Researcher: This site on the DUF5611 domain-containing protein from Methanomicrobiales poses a mixed chemical problem. Its helices and strands present hydrophobic side chains beside polar and charged ones, so a binder has to cover greasy surface without stranding groups that prefer water. Our binder is a nanobody, and both chains are numbered sequentially.

The target sequence is: MQEYPIKRGLTKDLETRAVSELKNCFGVAPEKTGKGYRIAFGALKRLDVIIGAGGKTVTIDTESDLSATDVVIIDTNKRFRKFLDAVTGFSTKERVKRAKSAAEG

The starting nanobody is: EVQLLESGGGLVQPGGSLRLSCAASGRISDFDSMAWFRQAPGKERELVSEIFMFDLKIYADSVKGRFTISRDNSKNTLYLQMNSLKPEDTAVYYCNARFYSGGSSEQYWGQGTLVTVSS

Modeller: Every structure here is a computed model, and every binding outcome is a prediction drawn from those models. Each candidate mutates the template, meaning the best nanobody so far, and only an improvement is carried forward.

Researcher: If Arg27Tyr/Phe52Tyr were the only difference from the template, would binding remain the same?

Modeller: Yes, it is predicted to stay about the same. In CDR1, Tyr27 rests on target Ala99, which arginine only grazes. In CDR2, Tyr52 covers target Ile73, Ile74 and Asn77 just as phenylalanine does, so the added hydroxyl seems tolerated.

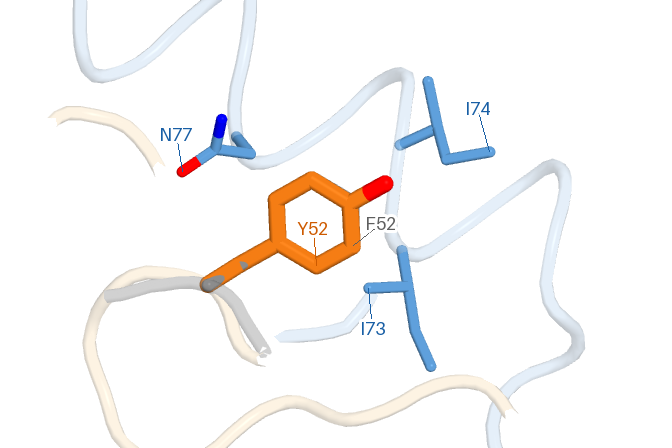
Phe52Tyr is shown with the old side chain in gray, the new one in orange, and target Ile73, Ile74 and Asn77 in blue. Throughout, dashed lines are the polar contacts of just the one model drawn; the text follows the consensus of the predictions, so the two can differ.

Researcher: What does Gln107Asn do to affinity?

Modeller: It leaves predicted affinity essentially alone. Neither amide at this CDR3 position keeps a lasting contact with the target.

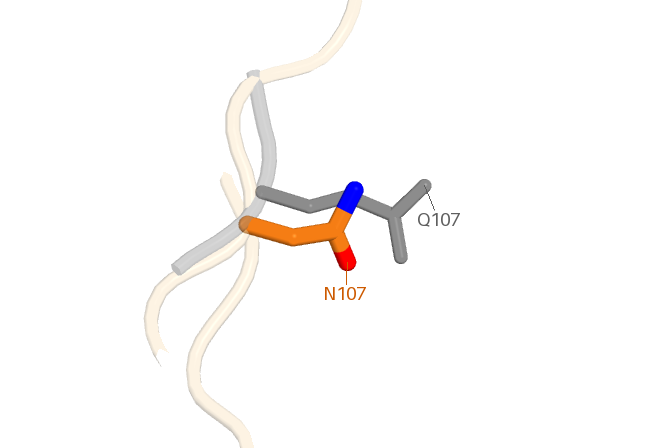
Gln107Asn is shown with no target residue close enough to draw.

Researcher: Would Phe52Ile/Phe54Trp make the binder better?

Modeller: Probably not; it looks far worse in the prediction. The template's Phe52 lies on a target helix, and Phe54 sits among target Leu44, Ile60, Thr62 and Phe80. Removing one ring while enlarging the other may spoil the fit, but the candidate cannot be placed reliably, and neither mutation can be singled out.

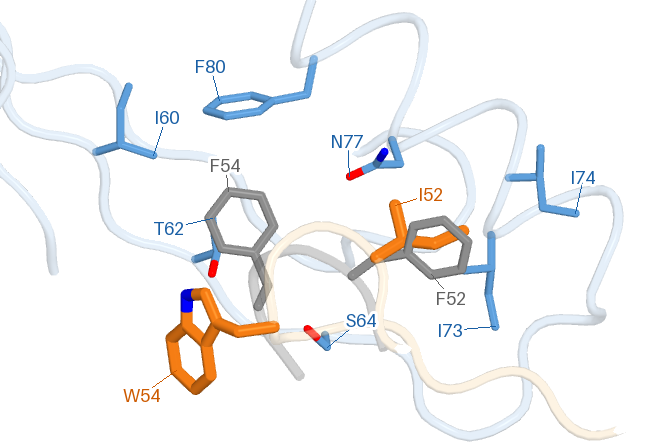
Phe52Ile/Phe54Trp is laid onto the template's pose, near target Ile60, Thr62, Ile73, Asn77 and Phe80.

Researcher: Would Phe54Leu/Leu56Ala help or hurt the interaction?

Modeller: Hurt, according to the model. Leu54 keeps target Leu44 and Phe80 but loses Ile60 and Thr62. Where Leu56 spans target Ala43, Ser64 and Ile73, alanine reaches only Ile73. Shrinking both CDR2 side chains may leave this patch underfilled.

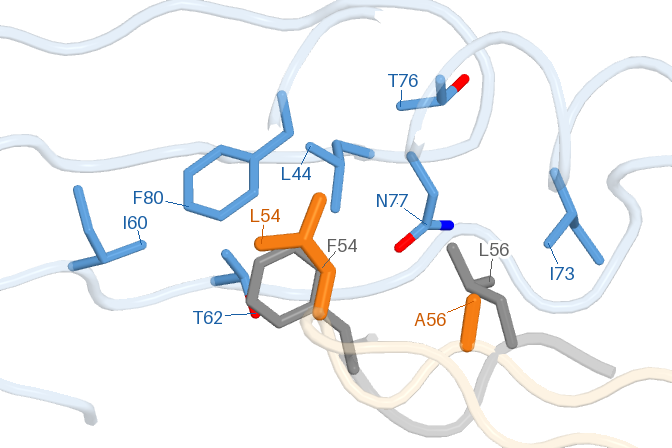
Phe54Leu/Leu56Ala appears with target Leu44, Ile60, Thr62, Ile73 and Phe80.

Researcher: What happens to binding with Phe54Leu alone?

Modeller: It is predicted to go up, so Leu54 enters the template. Leucine touches target Leu44, Thr62 and Phe80, giving up Ile60 and a backbone hydrogen bond to Ser64. Meanwhile, binder Leu56 gains target Thr76, binder Asp30 gains target Arg95, and binder Asp32 moves its hydrogen bond from target Thr92 to Asn77. Removing the ring may let the loops settle differently. The comparison also points to Leu56Ala as the previous candidate's liability.

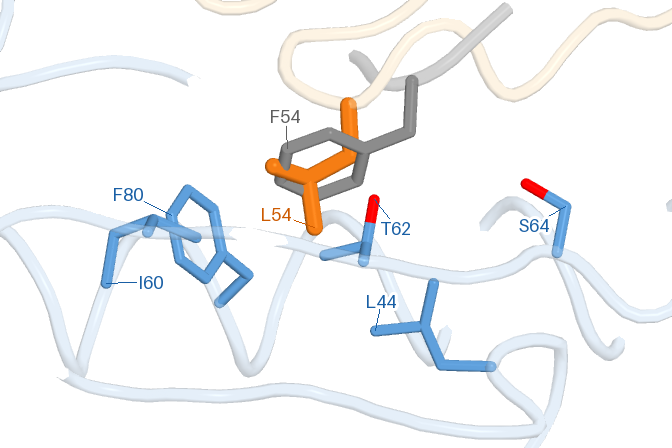
Phe54Leu is drawn among target Leu44, Ile60, Thr62, Ser64 and Phe80.

Researcher: Can Leu54Gln out-bind the template?

Modeller: No, the prediction is a tie, and leucine stays. Glutamine replaces leucine's packing with hydrogen bonds to the target backbone at Met1 and Thr62, while binder Met53 picks up target Leu44. Polar bonds apparently can stand in for hydrophobic contact here.

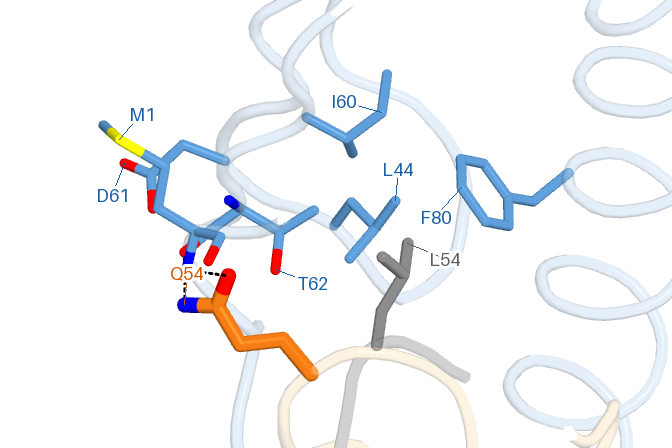
Leu54Gln is shown with target Met1, Leu44, Thr62 and Phe80.

Researcher: If Leu56Tyr/Tyr100Arg were the only difference, would binding remain the same?

Modeller: No, it is predicted to fall sharply, with no dependable bound arrangement. The template's Leu56 nestles against target Ala43, Leu44, Ile73 and Thr76, where tyrosine may be too bulky. Its Tyr100 lies against target Arg81, which could repel another arginine. Either or both could be responsible.

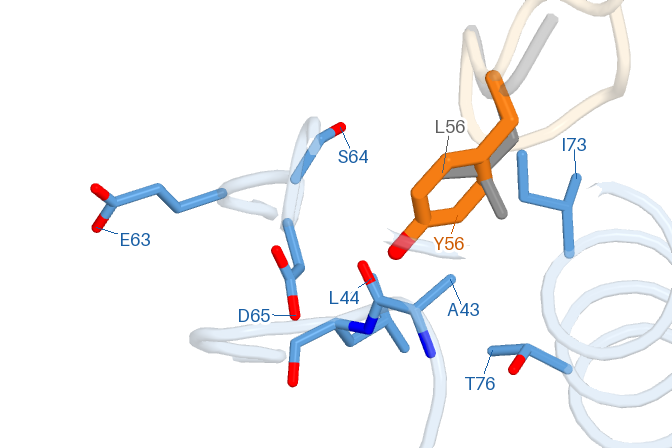
Leu56Tyr appears near target Ala43, Leu44, Ser64, Ile73 and Thr76.

Researcher: What does Met53His do to affinity?

Modeller: It reduces predicted affinity. Met53 lies against target Phe80 and Arg81, with a backbone hydrogen bond to Asn77. Histidine keeps target Phe80 and both touches and hydrogen-bonds to Tyr4, but loses Arg81 and Asn77. A rigid polar ring probably follows this helix less well than flexible methionine.

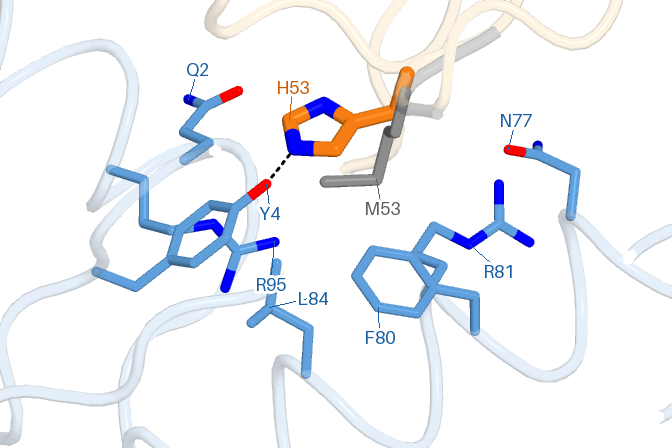
Met53His is drawn with target Tyr4, Asn77, Phe80 and Arg81.

Researcher: Would Ser29Arg/Tyr100Leu make the binder better?

Modeller: Probably not; predicted binding looks unchanged. Ser29 only brushes target Gln2 and Tyr4, whereas arginine rests on Gln2 and hydrogen-bonds to the backbone of Glu3. Leu100 preserves the contact with target Arg81, suggesting that it needs no aromatic ring.

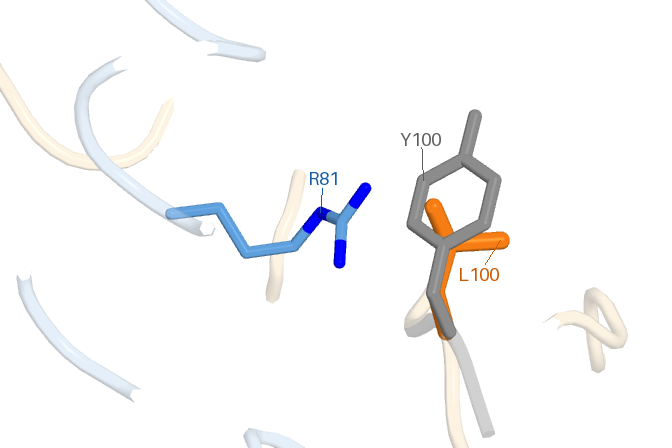
Tyr100Leu is shown beside target Arg81.

Researcher: Would Leu54Ile/Leu56Ile help or hurt?

Modeller: It is expected to hurt. Ile56 keeps leucine's partners, and Ile54 still meets target Leu44 and Phe80. Farther away, however, binder Phe99 loses target Thr92 and Lys93, and binder Arg27 comes near the like-charged target Arg98. Branching next to the backbone may shift how the nanobody sits, though the two mutations cannot be separated.

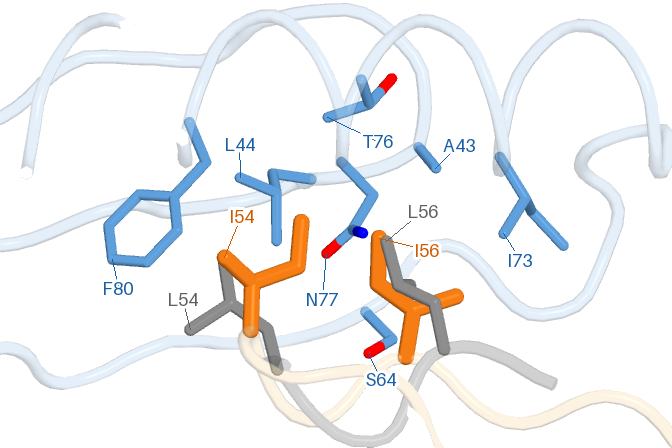
Leu54Ile/Leu56Ile appears with target Ala43, Leu44, Ile73, Thr76, Asn77 and Phe80.

Researcher: What happens to binding with Glu106Asp?

Modeller: It likely stays put, going by the model. The shorter CDR3 acid loses its packing against target Lys93 but keeps the salt bridge, so charge may matter more than length.

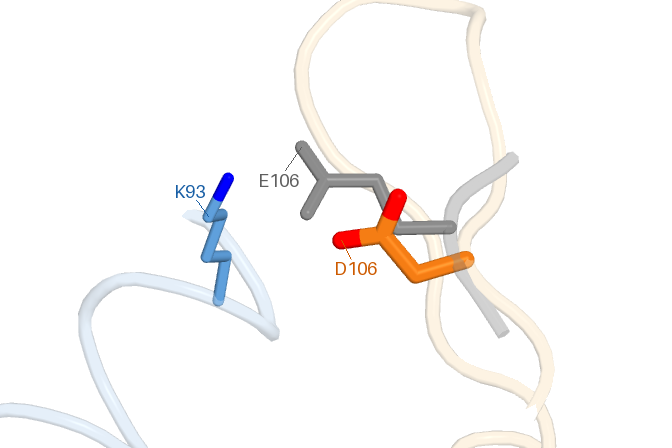
Glu106Asp is drawn beside target Lys93.

Researcher: Can Phe52Val out-bind the template?

Modeller: No, it is predicted to fall short. Phenylalanine spans target Ile73, Ile74 and Asn77, while valine reaches only Asn77. Binder Ile58 picks up target Ile74, but that apparently cannot replace a broad ring over both isoleucines.

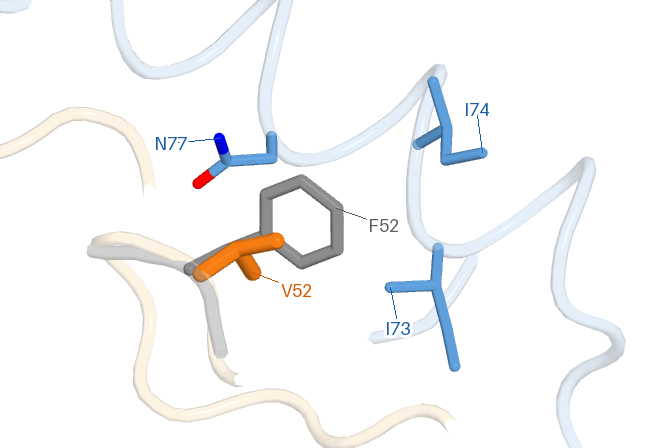
Phe52Val is shown against target Ile73, Ile74 and Asn77.

Researcher: With Phe31Tyr as the only difference, would binding remain the same?

Modeller: Yes, roughly, in the prediction. Either CDR1 ring rests on target Val96. Binder Asp32 and Met53 lose hydrogen bonds to target Asn77, while Asp32 gains one to target Thr92, with no evident net benefit.

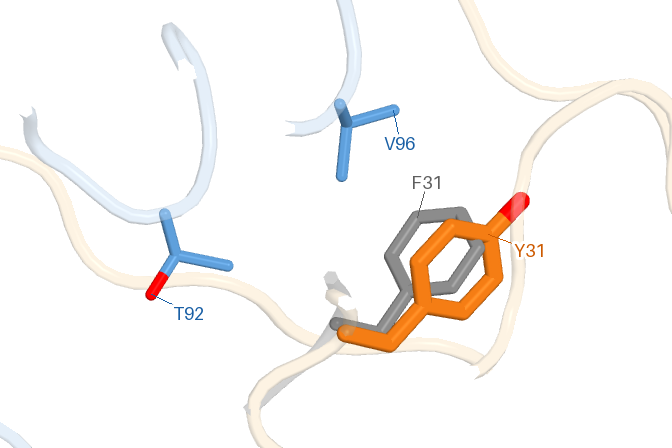
Phe31Tyr appears with target Thr92 and Val96.

Researcher: What does Phe52Arg do to affinity?

Modeller: It greatly reduces predicted affinity. The model finds no trustworthy placement, so the new contacts are unknown. Presumably a charged group, costly to strip of water, is a poor substitute for the ring covering target Ile73 and Ile74.

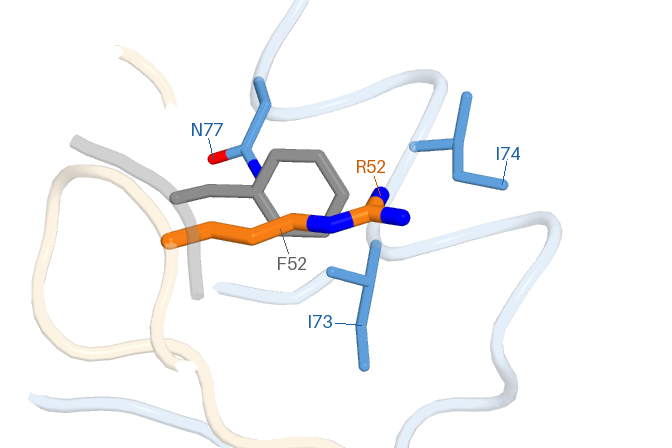
Phe52Arg is drawn with target Ile73, Ile74 and Asn77.

Researcher: Would Ser29Val/Asp32Glu make the binder better?

Modeller: Probably not; computed binding looks unchanged. Val29 makes fuller contact with target Gln2. Glu32 loses aspartate's hydrogen bond to target Asn77 but preserves the salt bridge to Arg81, which either acid can reach.

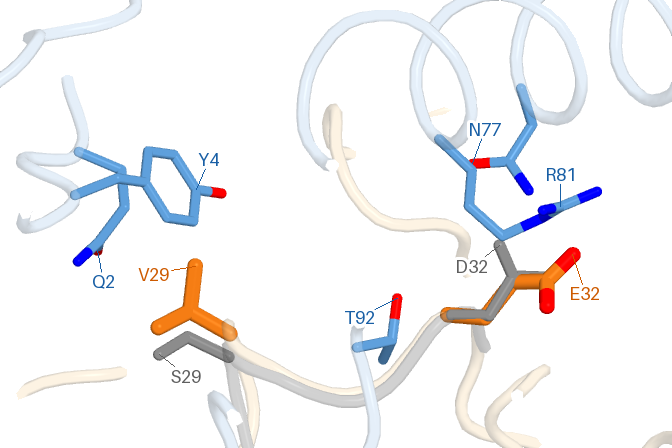
Ser29Val/Asp32Glu is shown with target Gln2, Tyr4, Asn77, Arg81 and Thr92.

Researcher: Would Met53Pro/Leu54Phe help or hurt?

Modeller: Hurt badly, by the prediction. Phe54 recovers its original contacts, but Pro53 merely skims target Asn77, losing methionine's backbone hydrogen bond there and its packing against Phe80 and Arg81. Restoring Phe54 undoes an earlier gain, and proline probably deepens the loss, since it is short, constrains the loop and has no backbone NH.

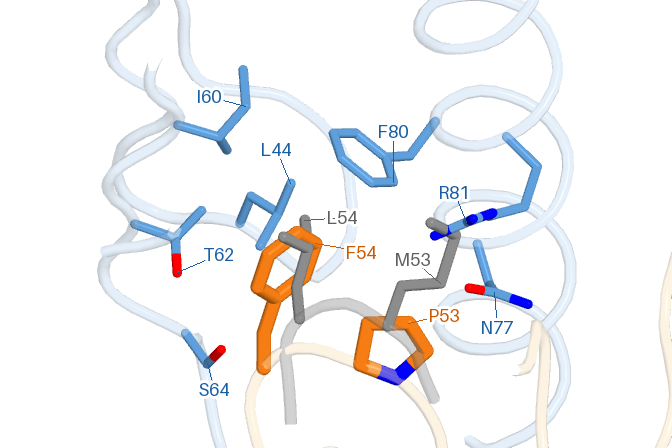
Met53Pro/Leu54Phe appears among target Leu44, Ile60, Thr62, Asn77, Phe80 and Arg81.

Researcher: What happens to binding with Asp30Phe?

Modeller: It is expected to rise, and Phe30 joins the template. Aspartate touches target Arg95 and Val96; the ring keeps both and extends to Tyr4 and Ala99. Binder Met53 also gains target Leu84, although hydrogen bonds to target Asn77 are lost. Aspartate forms no salt bridge here, so exchanging its charge for broader nonpolar coverage plausibly pays.

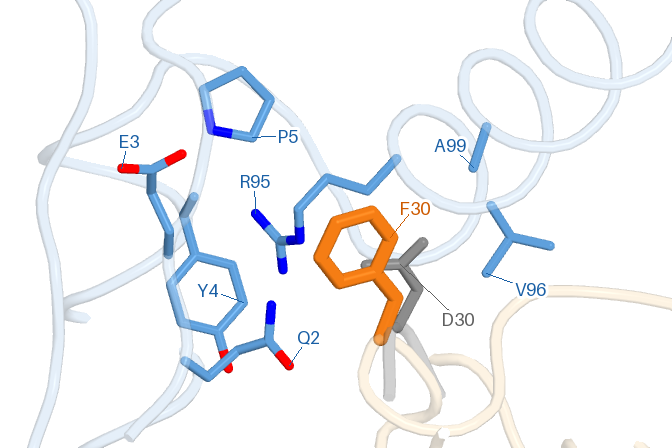
Asp30Phe is drawn with target Tyr4, Arg95, Val96 and Ala99.

Researcher: Can Ile58Arg/Phe99Ile out-bind the template?

Modeller: Yes, it is predicted to, and both mutations are kept. Ile58 touches target Asp70 and Ile73; arginine gives up Ile73 but forms a salt bridge with Asp70. In CDR3, Ile99 retains target Thr92 and Val96 and adds Lys93. That lysine also gains a backbone-to-backbone hydrogen bond with binder Tyr100 and contact with binder Ser101. Charge pairing and a closer-lying loop could each contribute, but their shares are unresolved.

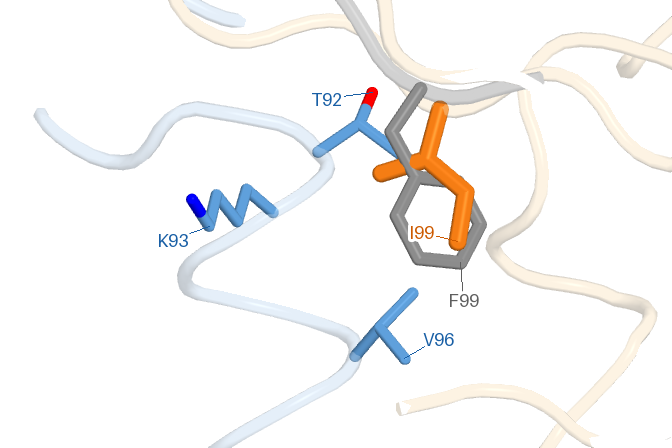
Phe99Ile is shown with target Thr92, Lys93 and Val96.

Researcher: Which design comes out best overall?

Modeller: The nanobody carrying Asp30Phe/Phe54Leu/Ile58Arg/Phe99Ile. It is predicted to bind far better than the start, with a confidently modelled interface.

Its sequence is: EVQLLESGGGLVQPGGSLRLSCAASGRISFFDSMAWFRQAPGKERELVSEIFMLDLKRYADSVKGRFTISRDNSKNTLYLQMNSLKPEDTAVYYCNARIYSGGSSEQYWGQGTLVTVSS

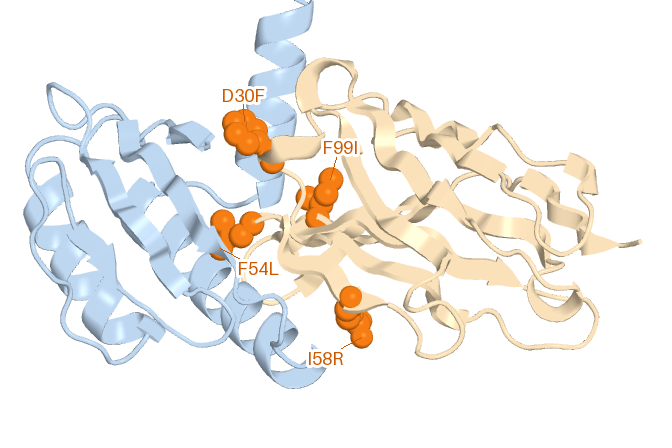
The whole final complex shows the target in pale blue and the binder in pale orange, with side chains that differ from the start as orange spheres.

Researcher: What does this target want from a binder?

Modeller: The predictions favor a CDR2 shaped to the patch around target Leu44, Ile73 and Phe80. On the binder, that means an aromatic ring at 52, flexible methionine at 53, leucine or glutamine at 54, and leucine at 56. Around target Arg95, Val96 and Ala99, they favor phenylalanine at binder 30 and accept phenylalanine or tyrosine at 31. Binder Arg58, facing target Asp70, is favored together with Ile99, and either acid at binder 106 pairs with target Lys93.

They disfavor valine or arginine at binder 52, histidine and probably proline at 53, and alanine at 56. Tryptophan at 54, tyrosine at 56, arginine at 100 and isoleucines at 54 and 56 are suspect, though only from paired mutations. Above all, the predictions favor matching side-chain size and shape in CDR2, where hydrophobicity alone is not enough.